Designing a minibinder against a PPOX class F420-dependent enzyme

The target is a PPOX class F420-dependent enzyme from Actinomycetes.

Target sequence: MAATLDEKTKEMLDAKNLPVIATVNEDGSPHSSILLVKRDGDILFFTTHVGRRTERNISRDPRVNLSLYDREDPYTSVEIRGLAEVLEVDGNPLADELTLKYLGELHDVDDNSRIAIRFVPQKVIHFPPPGTVPHALRDPNTVRPA

Starting minibinder: MFDLDDDADELVPSSRSQLSDDMYVVAHAHFVGDDLVVRAYAYDDPDDPDDRTPVETSRYDASEVELFRRIQE

Modelled complex:
Amino acid sequence: MAATLDEKTKEMLDAKNLPVIATVNEDGSPHSSILLVKRDGDILFFTTHVGRRTERNISRDPRVNLSLYDREDPYTSVEIRGLAEVLEVDGNPLADELTLKYLGELHDVDDNSRIAIRFVPQKVIHFPPPGTVPHALRDPNTVRPA
Amino acid sequence: MFDLDDDADELVPSSRSQLSDDMYVVAHAHFVGDDLVVRAYAYDDPDDPDDRTPVETSRYDASEVELFRRIQE
Repeated sequence: MAATLDEKTKEMLDAKNLPVIATVNEDGSPHSSILLVKRDGDILFFTTHVGRRTERNISRDPRVNLSLYDREDPYTSVEIRGLAEVLEVDGNPLADELTLKYLGELHDVDDNSRIAIRFVPQKVIHFPPPGTVPHALRDPNTVRPA
Repeated sequence: MFDLDDDADELVPSSRSQLSDDMYVVAHAHFVGDDLVVRAYAYDDPDDPDDRTPVETSRYDASEVELFRRIQE
């Protein structure tokens, strides 16, 4: 079932942060890429070119992991595990929407073959865990043991 | 010679995720000239991260690389 995203995670997804996603190849090995992300409630959307490995992988195996760091505080990150599906729609309007989100204007991209991907989060993992003192503020003598 | 910290050319610092019980992926991305280079590695034992294998990453065309540069700026 879909996870409910907490406010910090929503803020990180709504900001101009750049996710790295991992998908599964036919042989079980991973494939990584950077995509732009849109959030609508607790659901995420991406786009990529038609025929890319990301599309082919998701079509076969919907498991996707997304990792996102906070560009304003790079020691803070979130991992989101979930399931994705390639939508049967034209992805170019979503690509324009994403460009407007990240740049504030359309990018001069001659791209007529993008697809849209819908991603349903199932688990969110924070780094560092909630309530942890940021690394820069920790007592240096708390390193180790083991 | 070492003359600069490449943080200005770094788009994504090290980013870890776990796809399955036995599959961890760490990735980062930075610009090299006119290219965006994504380096990613997979490993199965978090206690032995040095036993890792390079992972395939997306290639980006010139327009996509320019987009990422503008986003970083």

The structures here are computed, and every effect on binding is a prediction drawn from them rather than a measurement.

The first trial made the mutation I71F in the binder's helix, and it was classed as a large loss of predicted affinity. In the starting design, our reference, I71 nestled among the target's L18, L36, Y102 and L103. With phenylalanine there, the binder could no longer be placed reliably. Both side chains are hydrophobic, so the likely trouble was fitting a larger, rigid ring into that space.

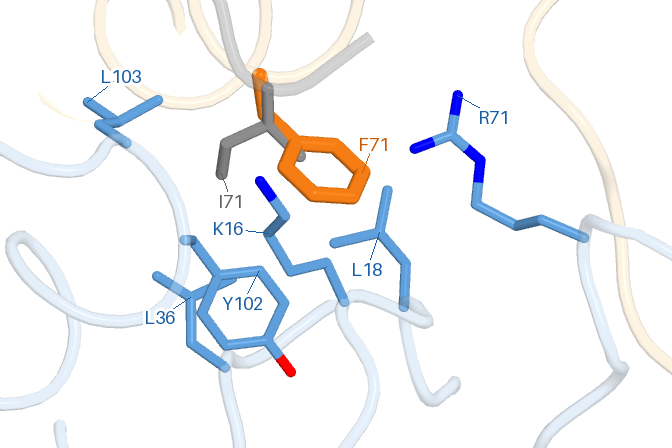
Binder mutation I71F beside target L18, L36, Y102 and L103, with the old side chain gray, the new one orange and the target's residues blue. Throughout, dashed lines are the polar contacts of just the one model drawn; the text follows the consensus of the predictions, so the two can differ.

Per the model, the next mutation, R70L, probably lowered affinity sharply. The binder's R70, also in the helix, had rested against target L103, formed a salt bridge with E105 and hydrogen-bonded to H107. Leucine could offer the greasy contact but neither polar one, which may be why no dependable complex emerged.

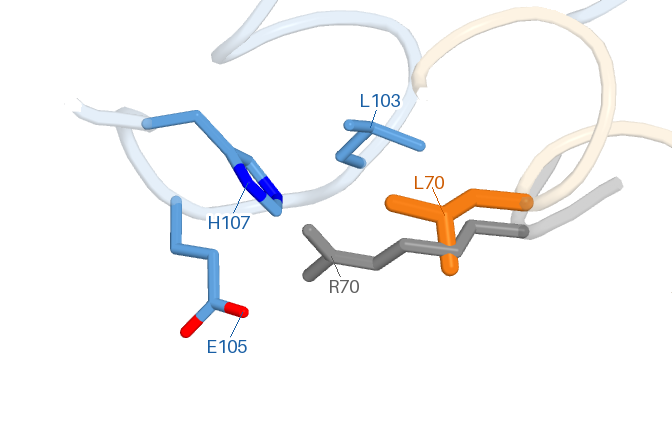
R70L with target residues L103, E105 and H107.

Introducing A40Y and Q72Y together was predicted to weaken binding greatly. A40, in the binder's third strand, had only grazed target S32, and Q72, in the helix, had only grazed target R71. The mutant's position on the target was uncertain. Either tyrosine may have been too bulky, but those faint contacts explain little.

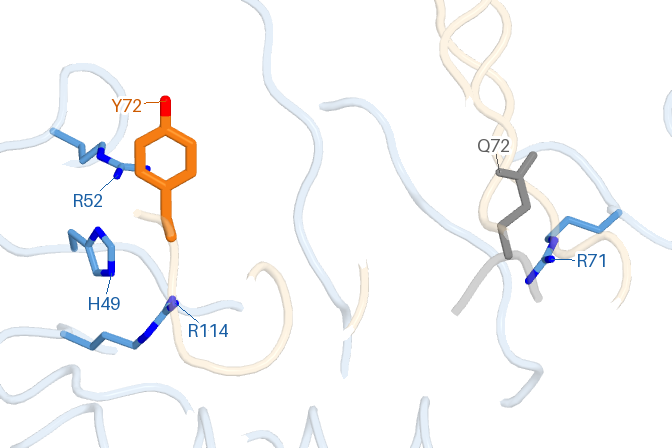
Q72Y laid onto the earlier design's pose, near target H49, R52 and R71.

I'd call the fourth trial, E56D with S58V, a heavy loser for predicted binding. Both positions lie in the binder's fourth strand, and both had made backbone hydrogen bonds with target S32. E56 also hydrogen-bonded to target N25 and formed a salt bridge with R53, while S58 leaned on target S33. The pair shortened an acid and removed a hydroxyl, and no convincing pose remained. This trial alone could not say which change mattered.

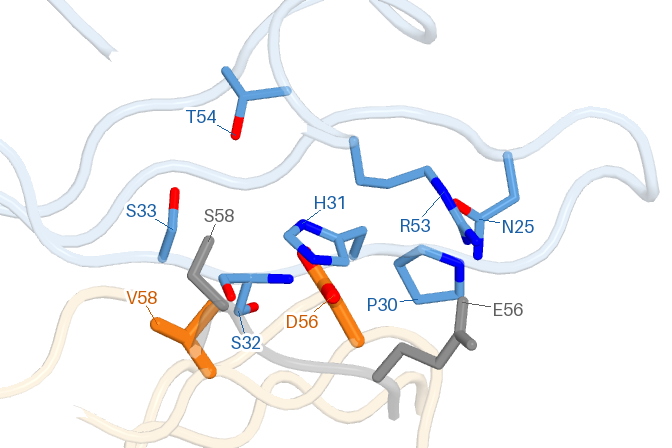
E56D and S58V laid onto the earlier design's pose, with target N25, S32, S33 and R53.

The combination of R16Q and V25T was classed as strongly affinity-reducing in the prediction. R16, in the binder's first strand, had bonded to target S67 through its backbone, which glutamine could in principle do too. V25, in the second strand, had sat against target P30. The mutant did not dock convincingly. Threonine's hydroxyl may suit a proline ring less well than valine's methyl, though the two mutations were not separated.

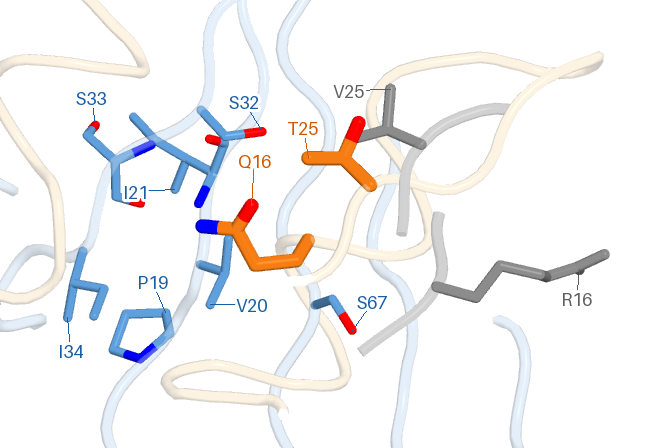
R16Q and V25T laid onto the earlier design's pose, with target V20, S32, I34 and S67.

According to the model, P13I with S63T probably cost a great deal of affinity. The binder's P13 had lain against target Y69 from a loop, and the backbone of S63, in the helix, had bonded to target H107. No trustworthy pose was found. Losing proline may have loosened the loop, or a branched threonine may have strained the helix.

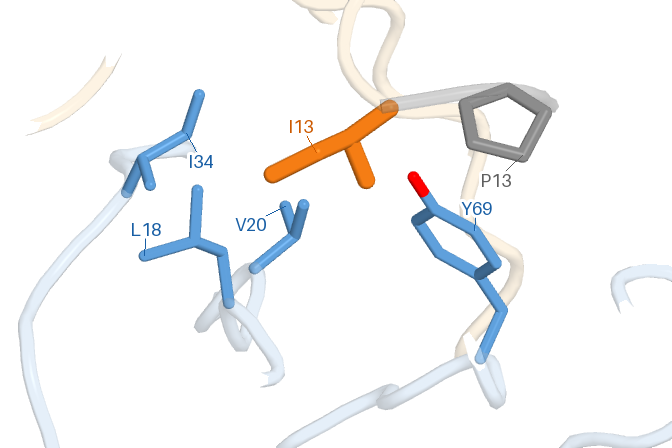
P13I laid onto the earlier design's pose, with target L18, V20, I34 and Y69.

Introducing S15G alongside I71F was expected to lower binding steeply. S15, in the binder's first strand, had touched target V20 and hydrogen-bonded to S67, and glycine has no side chain for either job. The complex was again uncertain. Since I71F had done as much alone, this said little about glycine beyond its failure to rescue the phenylalanine.

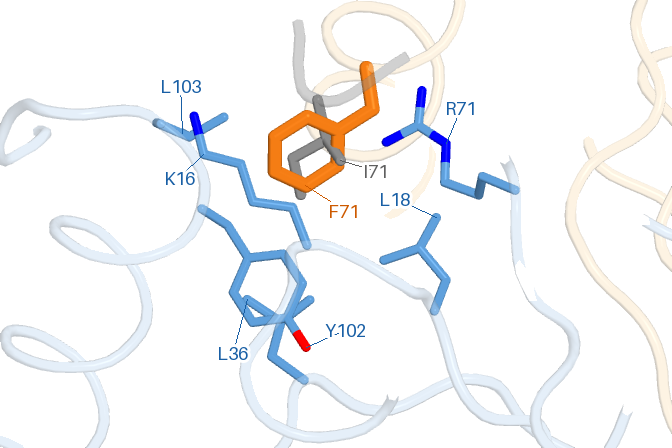
I71F with target residues L18, L36, Y102 and L103.

I'd call V55S, the eighth trial, a winner for predicted binding. In the binder's fourth strand, V55 had pressed against target P30 and H31. Serine stayed against P30 and added a hydrogen bond to its backbone, suggesting that a small polar group suits this spot better than a purely greasy one. Elsewhere, binder L19 reached target V24 and the backbone of binder I71 bonded to target R71, while binder Q18 lost its backbone bond to target R81 and binder E64 slipped off target H49. This mutant became the reference.

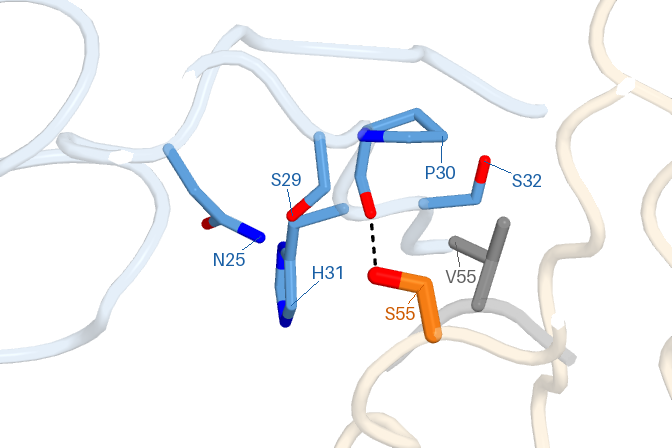
V55S with target residues S29, P30, H31 and S32.

The next mutant, R16W with S17G, fell into the class of large predicted affinity losses. In the binder's first strand, R16 had sat close to the like-charged target R81, and S17 had rested on target E79. Although tryptophan removed that charge, the binder had no reliable placement. The ring's bulk or glycine's flexibility in a strand could have outweighed any relief.

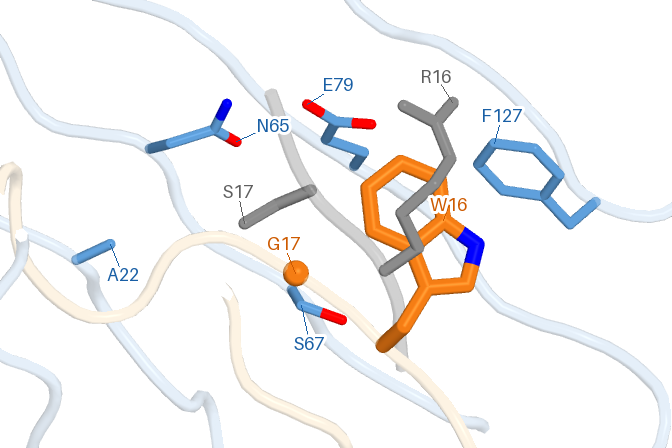
R16W and S17G laid onto the earlier design's pose, with target N65, S67 and E79.

Per the model, A29V with S58T probably boosted affinity. A29, in the binder's second strand, had made no lasting contact, whereas valine reached the hydrophobic target I34. Threonine kept the hydrogen bonds that S58 had been making to target H31 and the backbone of S32, and packed against H31 in place of S33. Unlike the valine tried earlier, it retained a hydroxyl. The binder also shifted, bringing its V12, S15 and E56 against target L18, V20 and H31, respectively. Neither mutation can take sole credit, and both joined V55S in the reference.

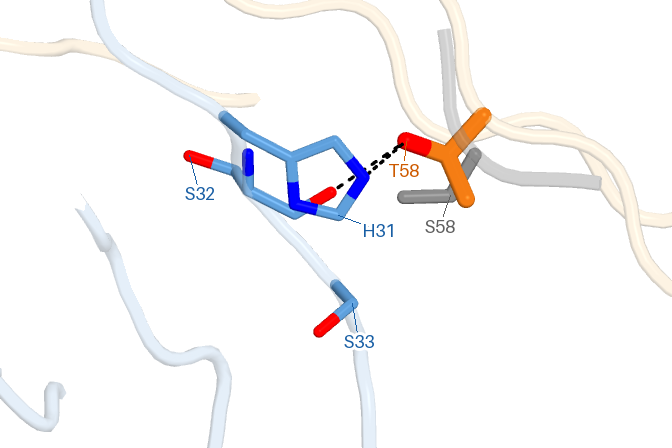
S58T with target residues H31, S32 and S33.

Introducing V25Y was predicted to reduce binding severely. The binder's V25 had still been resting on target P30, and with tyrosine there the model could not settle on a complex. The ring was probably too large. Together with the earlier threonine variant, this hinted that the position prefers something both compact and nonpolar.

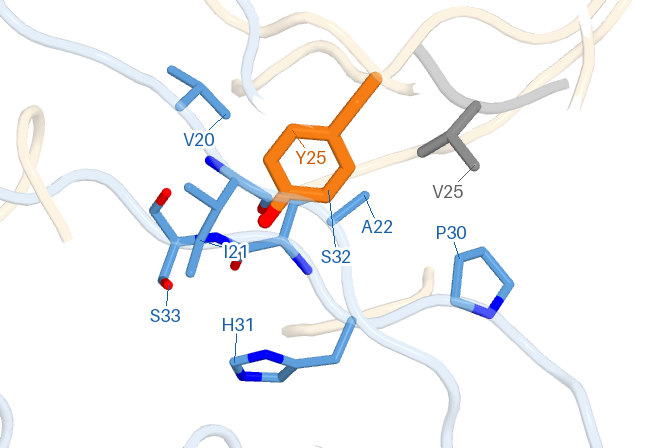
V25Y laid onto the earlier design's pose, with target V20, A22, P30 and S32.

I'd rate A27S with H28F, both in the binder's second strand, a big loser for modelled binding. A27 had only brushed target V20 and S32, and serine gained a hydrogen bond to S32. Neither histidine nor phenylalanine at 28 made steady contact. The pose shifted, and binder V38 and A40 picked up target I34 and P30. However, binder L11 left target L18 and I34, and binder D61 lost its salt bridge to target R52. Those losses plausibly outweighed the new hydrogen bond, and the reference stood.

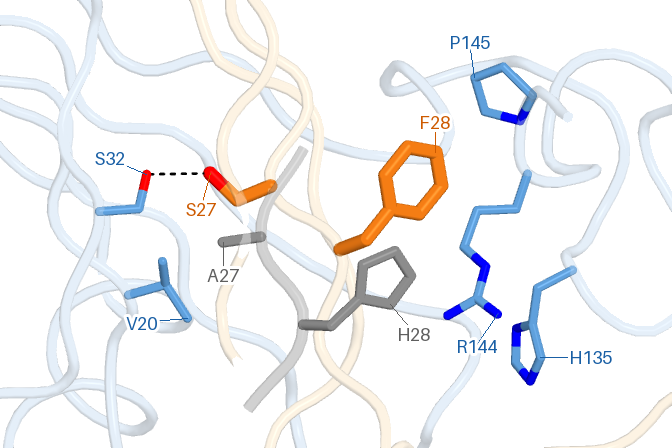
A27S and H28F with target residues V20, S32, H135 and R144.

For L11I with L19G, the predicted classification was strongly affinity-reducing. L11, in a binder loop, had covered target L18 and I34, while L19, in the first strand, had lain against target A22, V24 and N65. The mutant had no credible pose. Stripping away the side chain at 19 looks the harsher change, but isoleucine's different shape may have contributed.

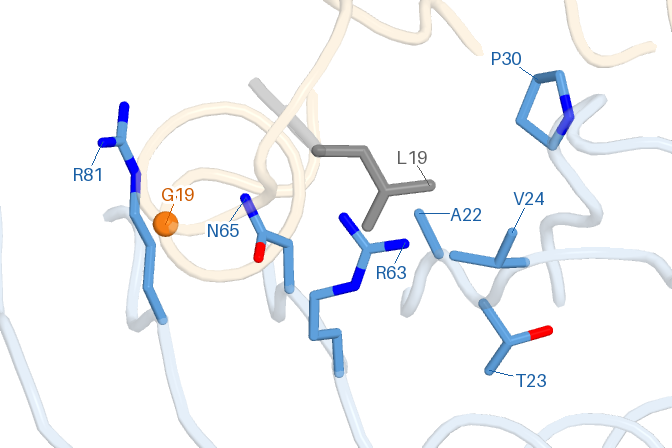
L19G laid onto the earlier design's pose, with target A22, V24, P30 and N65.

The model indicated that S17A with E56D probably raised affinity. Alanine sat against target N65 and E79 just as serine had. Aspartate kept glutamate's hydrogen bond to target N25, its contact with H31 and its salt bridge to R53. The new feature was a hydrogen bond from binder S55 to target S29, so the mutated residues' own contacts do not explain the gain. Aspartate was evidently acceptable here, which casts suspicion on S58V in the fourth trial, although the reference had changed since. Both mutations were carried forward.

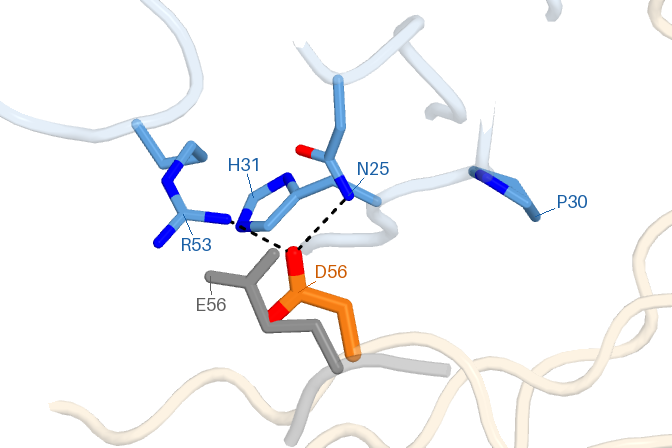
E56D with target residues N25, P30, H31 and R53.

Introducing S14G was expected to lower binding substantially. The binder's S14, in the loop before the first strand, had no persistent contact with the target, yet the glycine mutant could not be positioned with confidence. Contacts do not account for this, though a floppier loop might.

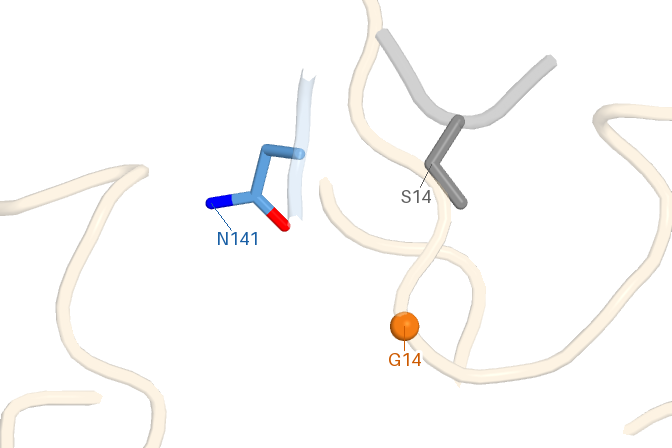
S14G laid onto the earlier design's pose, near target N141.

I'd call A27E a major loser for predicted binding. The binder's A27 had just skimmed target V20 and S32, and glutamate left the complex ill-defined. Neither of those residues offers a positive charge, and there may have been little room for a long acid. The earlier serine variant also fits a preference for alanine, though it carried a second mutation.

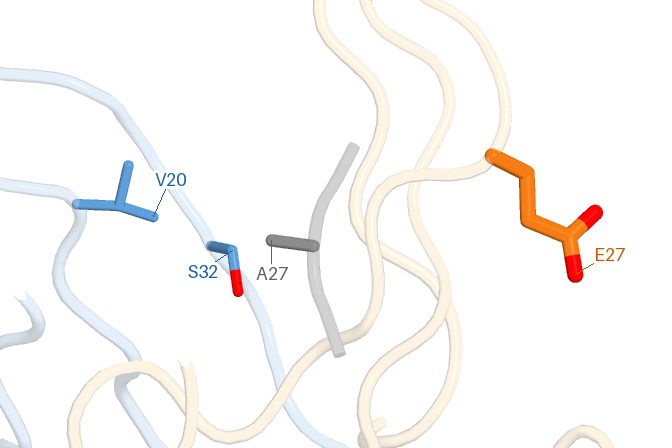
A27E laid onto the earlier design's pose, with target V20 and S32.

The best design was the reference from the fourteenth trial, carrying S17A, A29V, V55S, E56D and S58T. Its interface was modelled with confidence, and its predicted binding was far better than that of the start.

Final minibinder: MFDLDDDADELVPSSRAQLSDDMYVVAHVHFVGDDLVVRAYAYDDPDDPDDRTPSDTTRYDASEVELFRRIQE

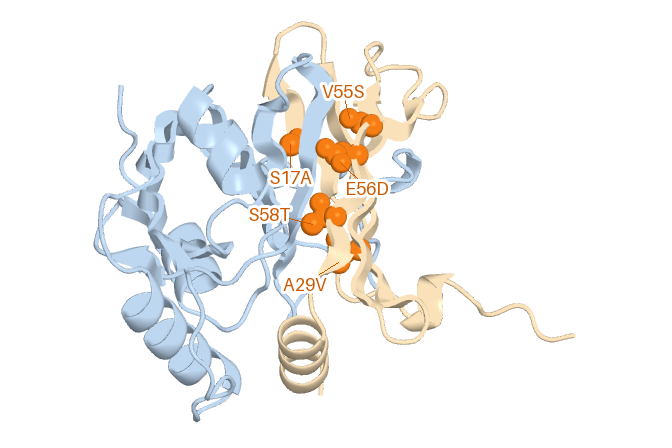
The whole final complex, with the target pale blue, the binder pale orange and the side chains that differ from the start as orange spheres.

For this target, the predictions favor small polar side chains on the binder's fourth strand, along target S29 to S32. That means hydroxyls at binder positions 55 and 58, with an acid at 56 to meet target N25 and R53. Around them, they favor well-fitted nonpolar residues: binder L19, M23 and V25 on target P30, and binder L11, V12, V29 and F68 around target L18 and I34. In the first strand, alanine sufficed at 17, while Q18 hydrogen-bonded to target N65, E79 and R81.

On the binder's helix, the predictions favor isoleucine at 71 against target L18, L36, Y102 and L103, with L67 packed nearby, and arginine at 70 for target E105 and H107. Binder D61 and E64 paired with target R52, though neither was mutated. They argue against aromatic rings at 25 or 71, leucine at 70, glutamate at 27 and glycine at 14. Every variant that added a glycine or an aromatic ring fared much worse in the model, although many of those carried a second change.